# Fitting a nanobody to the helices of HscB

A helical surface that mixes charged and nonpolar side chains poses an awkward chemical problem. Covering the nonpolar parts is favorable, but it also strips water from nearby charges, which then need new partners. That is the task facing a 125-residue nanobody aimed at a co-chaperone protein HscB homolog from Betaproteobacteria.

The target sequence: MEQEFVMQTMTHTNYFELFGLAPSYRIDMTLLENTFCRLQGELHPDRHASHSENERRMALQMSADVNDAYRTLRHPVSRAQCLIRLAGYAEAENSATVSPAFLTAQMEWREAIEEASAMQDIKVLEVLARRLRHKLTTQENELAAMLDEQGDFQAAALRMNELRFYEKLRNDIDDVIENMESTTSHGRV

The starting nanobody: QVQLVETGGGLVQTGGSLRLSCKASGRTGSVYYMGWFRQAPGKERDFVAKIYTVIGVATYADSVKGRFTISRDNASNMVYLLMNNLKPEDTAVYYCAAASKLVRSIYLPESYDYWGQGTQVTVSS

Here is the predicted structure of the unmutated complex.
């Protein structure tokens, strides 16, 4: 009970406070990095070697929690998710209805990538990657405004789900390009 | 239930430029691709270019890459084909086409459900 309750309570902890940050989508990444390194140094087992077994165990647990918080806040989608949950809108993540326009965009993006990959047309893949980077920038700016300026957490949940899709596409394109460049380099030699 | 009307064809000298327009009307919300084919006398319809209607990504036949540009105006349901550095080999009737299904054979006329009546492009030496 107590351990499960504490773990559930820690999943709702304000991760931003651990790093001295205000809850916001746009955060000082240098401050996040520097604070992370400092906290990990303070929680290192060597700094606690003369402490009781219980105190060392708590330091290791706190170090794991800091790692989890850092990974969450470092990535845009998980940072947005954290903010939506802190605002009490966790259910909005699961109830977002995908618009017909977004469904069409999803299918067209996947088809365009598969078409360019099948043709081994790296120039087209690079165009797709460039257009996708612009789309990601636009989507992130809109998400930031919803979270940081408007407080529209319902709309932010939908936009976060769309951002998740575009991030996956970016990774997919990068993987296809890497595979083609690696295959071309090795296969020709 | 999609109607396509081409305009902008004509006579042009070798090395010249021409812009074709295609106005789409009707139930255009179900269209995934729009594009251009061309047919020279005694030849089959050949793929020229297509563009995805939402994401705006284009595909070109090898014979026109670098010379032709397909684009779409989202607000007006217009598709354009800007043809630069025209050659006598580009002489053909140009057809606007639209596809309401996602298929892999974009190069085949059979993949497109709707067609315009065509516009003549003639490139003189």

All structures and mutation effects here are computed rather than measured. Numbering runs sequentially along each chain, with no antibody scheme applied. Each round makes one mutation in the running best, initially the starting nanobody, which has no reliably predicted position on the target.

## Across the CDR2 and CDR3 loops

What does Leu102Asp, in CDR3, do to the predicted strength of the complex? It weakens it. Neither version docks convincingly, so contacts cannot say why, though an added carboxylate may be unwelcome on a glutamate-rich surface.

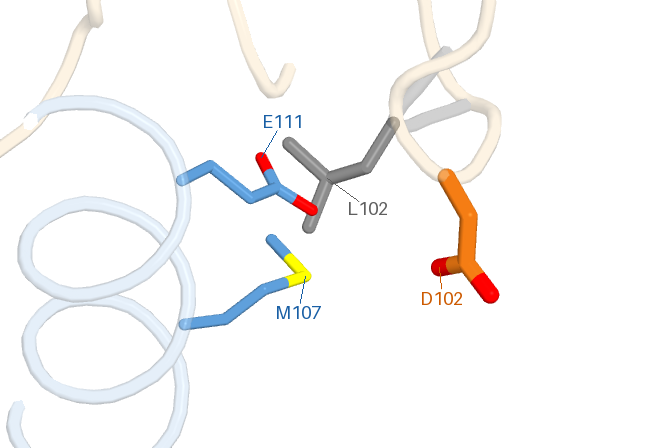
Leu102Asp beside target Met107 and Glu111, with the old side chain in gray, the new one in orange and target residues in blue. In every panel, a dashed line is a polar contact in that particular model; the description keeps to bonds found in a majority of the models.

Does Tyr52Leu, in CDR2, send predicted binding up, send it down or leave it flat? Down. The nanobody gives up an aromatic ring and a hydroxyl, and its placement remains uncertain.

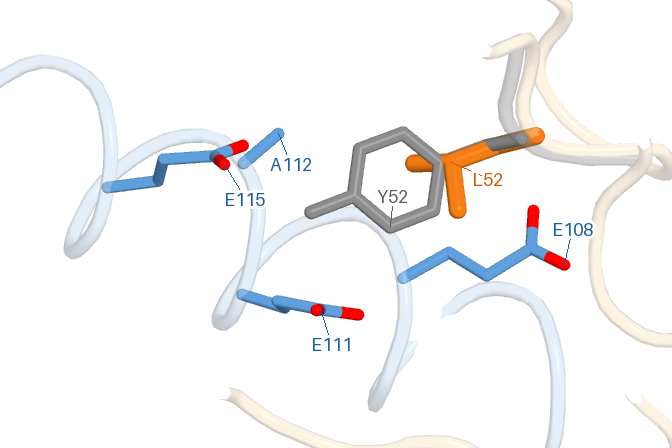
Tyr52Leu with target Glu108, Glu111, Ala112 and Glu115.

Does modelled binding rise after Val54Trp? No, it falls. The indole may be too bulky to replace a small branched side chain, but there is no dependable structure to check.

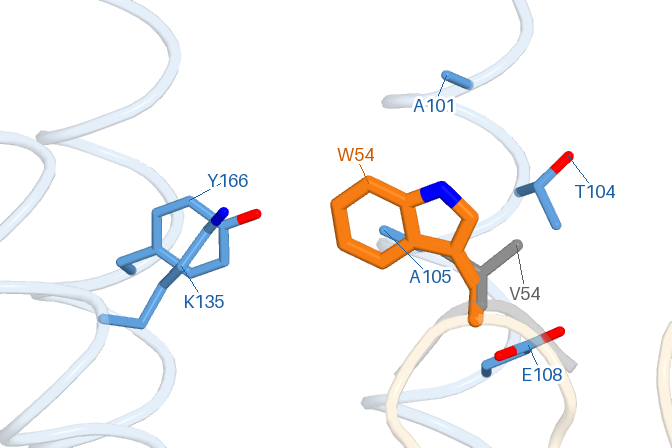
Val54Trp among target residues including Ala101, Thr104, Ala105 and Glu108.

Is Tyr52His good or bad for predicted binding? Bad. A smaller, more polar ring apparently cannot stand in for tyrosine, although the contacts are still unknown.

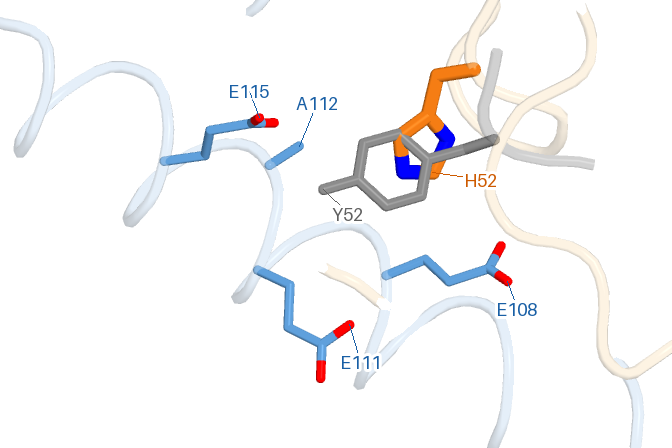
Tyr52His with target Glu108, Glu111, Ala112 and Glu115.

Is the CDR3 variant Arg104Tyr expected to hold the target as well as before? No, less well. With docking unresolved, one guess is that losing a positive charge reduces attraction to the target's glutamates.

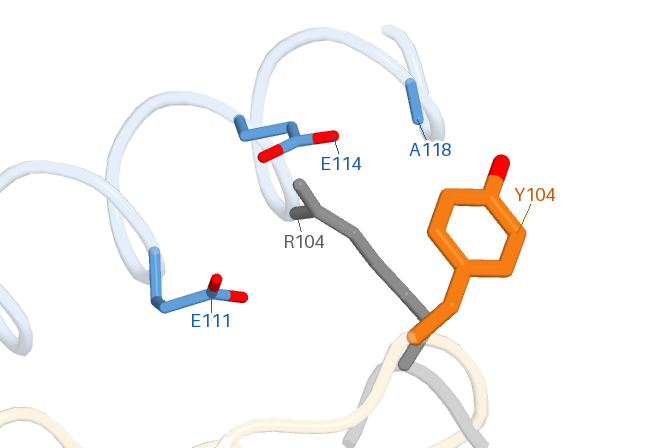
Arg104Tyr with target Glu111, Glu114 and Ala118.

How does Gly56Pro change the computed strength of the complex? It lowers it. No contacts can be trusted here, but proline restricts the backbone and may deny CDR2 a shape that glycine allows.

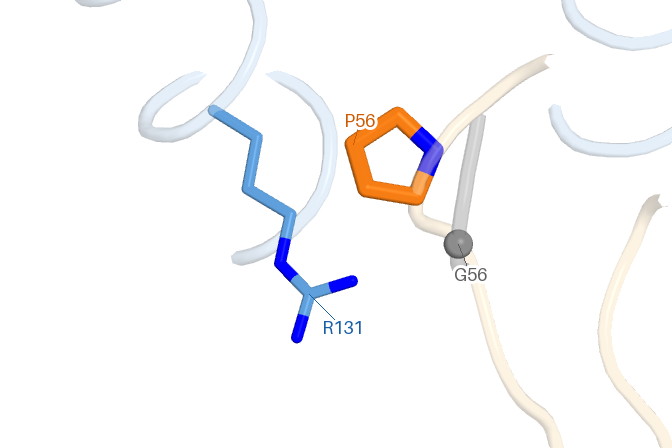
Gly56Pro beside target Arg131.

Up, down or flat: where does predicted binding go with Ile55His? Down. The loss of a hydrophobic side chain may be the cost, though neither version settles into a clear position.

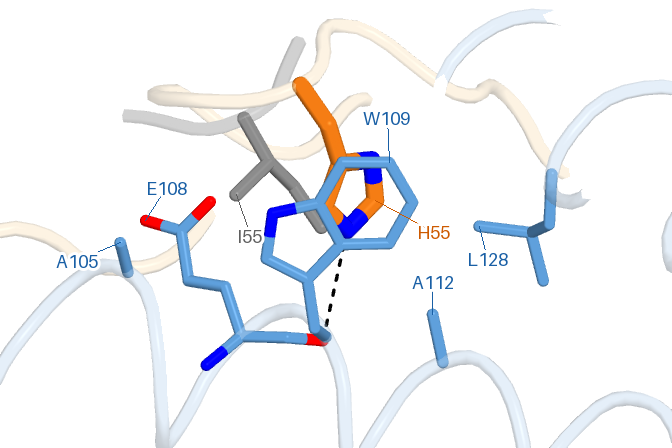
Ile55His with target Ala105, Glu108, Trp109, Ala112 and Leu128.

Does Gly56Lys raise the expected affinity? No, it stays about level. A long, flexible, charged side chain seems tolerated, but placement is still unclear and the starting sequence remains the running best.

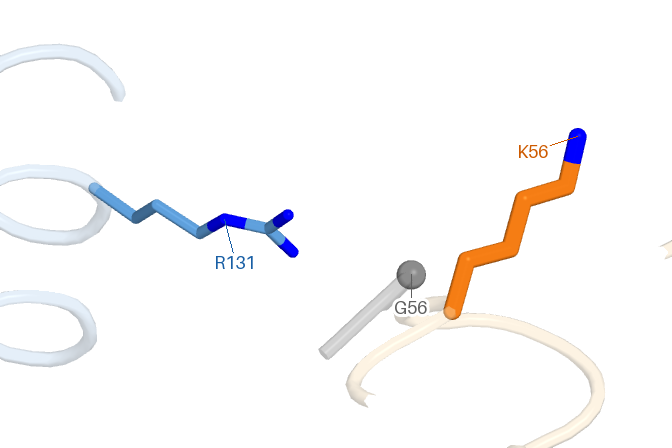
Gly56Lys beside target Arg131.

Does Tyr107Lys, in CDR3, help or hurt predicted binding? Neither. The lysine is modelled just grazing target Met119, apparently too little contact to matter, and the mutation is set aside.

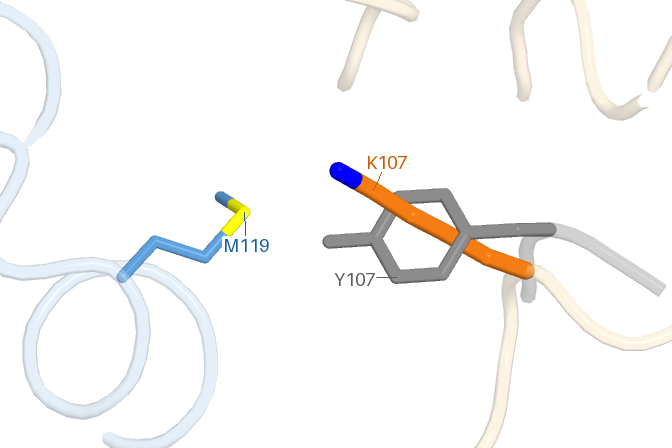
Tyr107Lys beside target Met119.

## The target helix from Val124 to Arg131

What does Val57Phe, in CDR2, do to the modelled complex? It strengthens it. The nanobody now has a credible position, with the phenyl ring lying against target Val124, Val127, Leu128 and Arg131. The first three form a nonpolar patch, and arginine offers a hydrocarbon stem and a flat charged group that both suit aromatic rings. The larger side chain probably supplies an anchor that valine cannot. Val57Phe joins the running best.

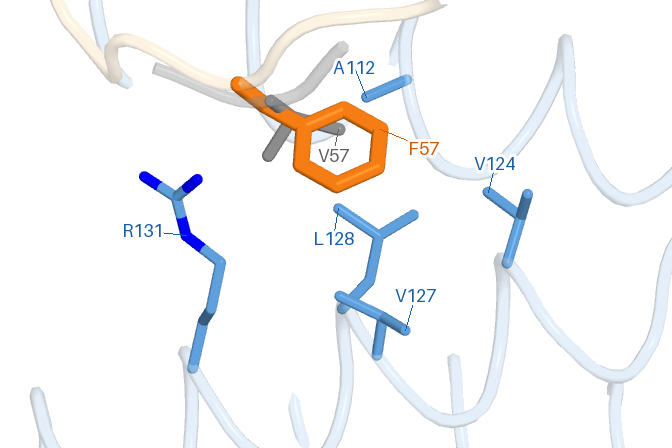
Val57Phe with target Ala112, Val124, Val127, Leu128 and Arg131.

## Along the target's glutamates

Is predicted binding up, down or flat with Val103Leu? Flat. Valine and leucine alike only brush target Glu111, so the extra carbon seems to find nothing useful to cover. Valine stays at this CDR3 position.

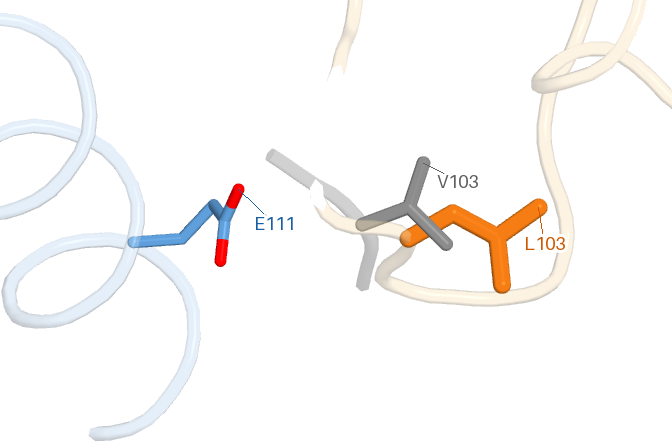
Val103Leu beside target Glu111.

Does computed binding improve with Tyr52Arg? No, it stays about the same. Tyrosine rests against target Glu108, Glu111 and Ala112 and hydrogen-bonds to Glu115. Arginine keeps the packing with Glu108 and Ala112 and forms salt bridges to Glu111 and Glu115. Target Glu111 also gains a salt bridge from nanobody Lys50, plus packing and a hydrogen bond from nanobody Tyr33. The cost of pulling these charges out of water may cancel what their pairing earns. Tyrosine is retained.

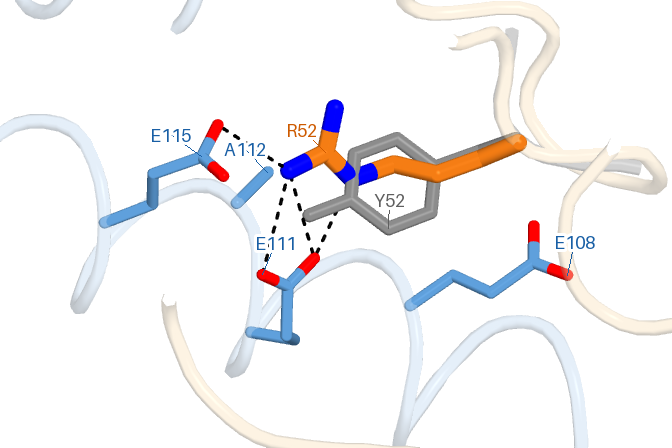
Tyr52Arg with target Glu108, Glu111, Ala112 and Glu115.

Is Thr53Arg good or bad for expected binding? Good. Threonine hydrogen-bonds to target Glu108 through both backbone and side chain, whereas arginine only skims Thr104 and Glu108, so the contacts do not explain the gain. Longer-range attraction to the acidic helix is one possibility. The running best is now Thr53Arg/Val57Phe.

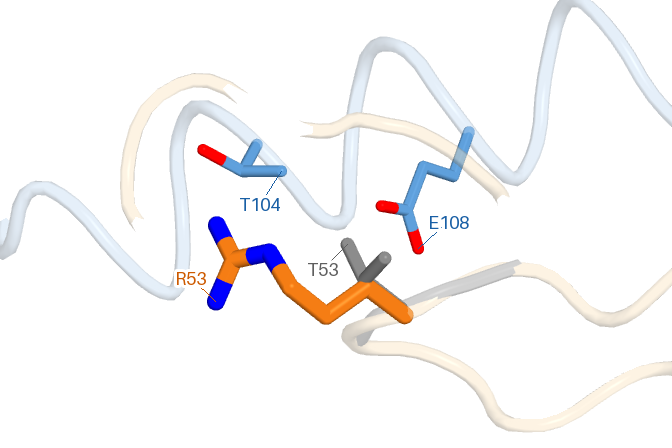
Thr53Arg with target Thr104 and Glu108.

Is the Tyr52Phe variant predicted to keep its grip? Yes, about as well as before. Both rings sit against target Glu108, Glu111 and Ala112. Tyrosine shows no hydrogen bond to the target in this running best, which may be why its hydroxyl is dispensable in this round. With nothing gained, tyrosine stays.

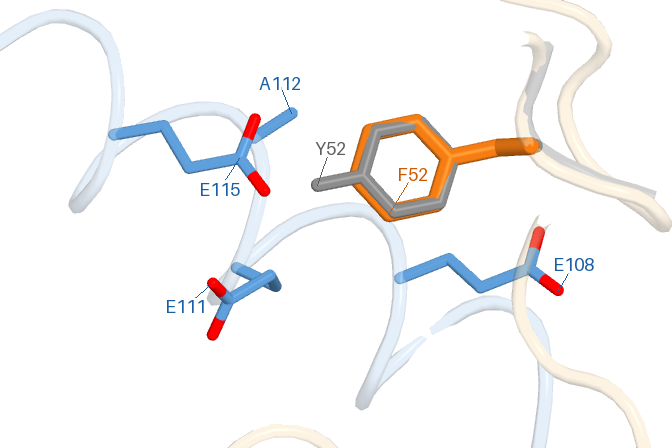
Tyr52Phe with target Glu108, Glu111, Ala112 and Glu115.

## Around target Arg131, Met119 and Glu115

What does Gly56Val do to the predicted strength of the complex? It weakens it greatly. Glycine makes only light contact with target Arg131. Valine gains a backbone hydrogen bond there, but nanobody Leu102, over in CDR3, loses its packing against target Glu111. Valine branches close to the backbone and may distort the loop enough to shift the whole nanobody. That would fit proline's earlier penalty and the tolerance of unbranched lysine. Glycine is kept.

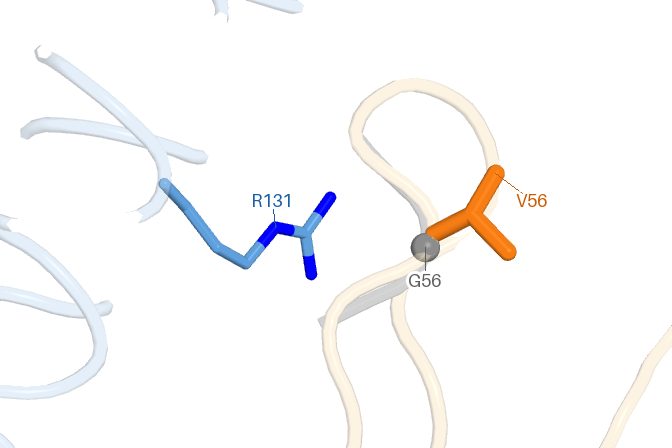
Gly56Val beside target Arg131.

Which way does Tyr107Pro move modelled binding, if at all? Up. Tyrosine leans on target Met119, while proline fits against both Met119 and Glu115. Nanobody Phe57 also gains contact with target Ala112. The compact, rigid ring may let the loops seat more closely, an advantage that flexible lysine would not offer. Tyr107Pro is carried forward.

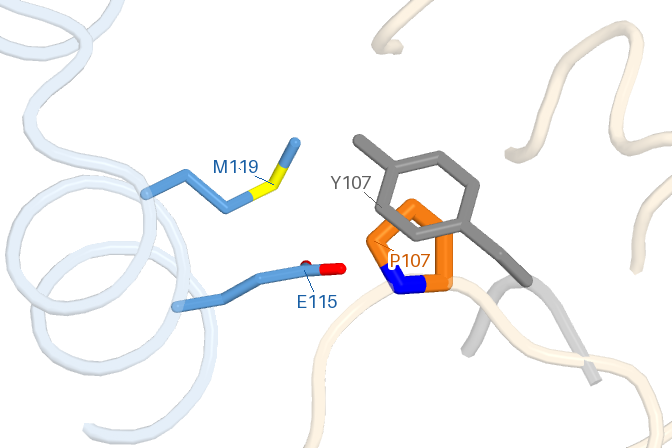
Tyr107Pro with target Glu115 and Met119.

Does predicted binding rise when Tyr52Leu is tried in this new background? No, it falls sharply. Here tyrosine lies across target Glu108, Glu111 and Ala112 and hydrogen-bonds to Glu115 and the Ala112 backbone. Leucine keeps only the Glu108 contact, and nanobody Phe57 loses touch with Ala112. Since arginine and phenylalanine are tolerated in earlier rounds and histidine is not, the position seems to need reach and a broad, flat group. Tyrosine remains.

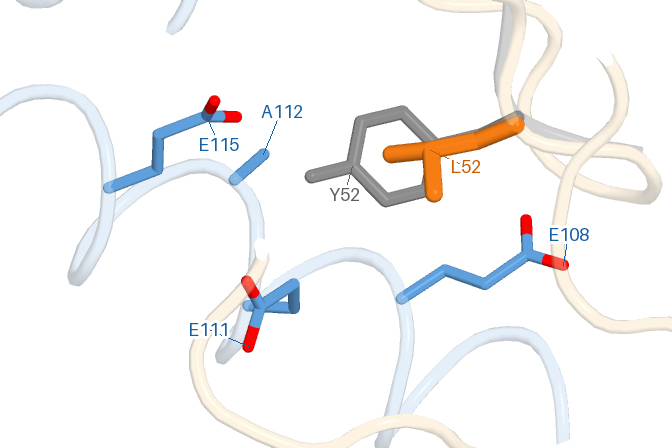
Tyr52Leu with target Glu108, Glu111, Ala112 and Glu115.

## The whole interface

The best design overall is Thr53Arg/Val57Phe/Tyr107Pro. It is predicted to bind far better than the start, although confidence in its interface is only moderate.

Its sequence: QVQLVETGGGLVQTGGSLRLSCKASGRTGSVYYMGWFRQAPGKERDFVAKIYRVIGFATYADSVKGRFTISRDNASNMVYLLMNNLKPEDTAVYYCAAASKLVRSIPLPESYDYWGQGTQVTVSS

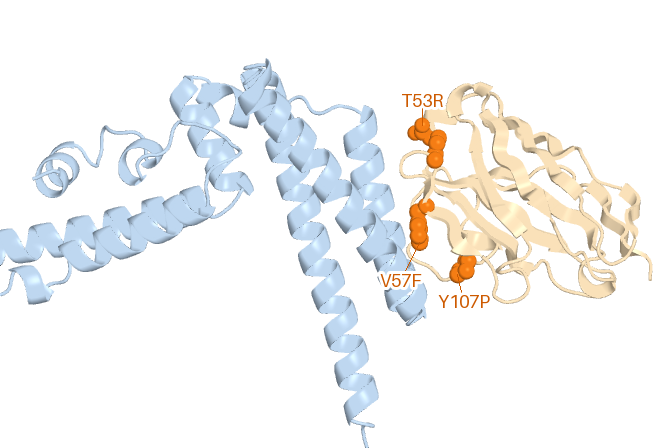
The final complex, with the target in pale blue, the nanobody in pale orange and the Thr53Arg/Val57Phe/Tyr107Pro side chains as orange spheres.

The predictions favor an interface built around two aromatic residues in CDR2. Phe57 covers the target patch of Ala112, Val124, Val127, Leu128 and Arg131, while Tyr52 spans the stretch from Glu108 to Glu115. Between them, the aliphatic Val54 and Ile55 together cover target Thr104, Ala105, Glu108 and Trp109. Nearby target charges find partners too: Glu108 and Arg131 in backbone hydrogen bonds from that pair, and Glu115 in a salt bridge with nanobody Lys50. Arginine is preferred over threonine at position 53, for reasons the contacts leave open.

The other loops add mostly nonpolar contact. Nanobody Tyr32 meets target Thr104 and Met107, Leu102 meets target Met107 and Glu111, and Ile106 and a compact Pro107 share target Met119.

The predictions argue against leucine or histidine at nanobody position 52 and proline or valine at 56. Without a reliable structure to explain why, they also disfavor tryptophan at 54, histidine at 55, aspartate at 102 and tyrosine in place of Arg104. Extra salt bridges alone promise no gain. What they favor on this target is well-fitted aromatic and aliphatic side chains, with room for CDR2 to bend at Gly56.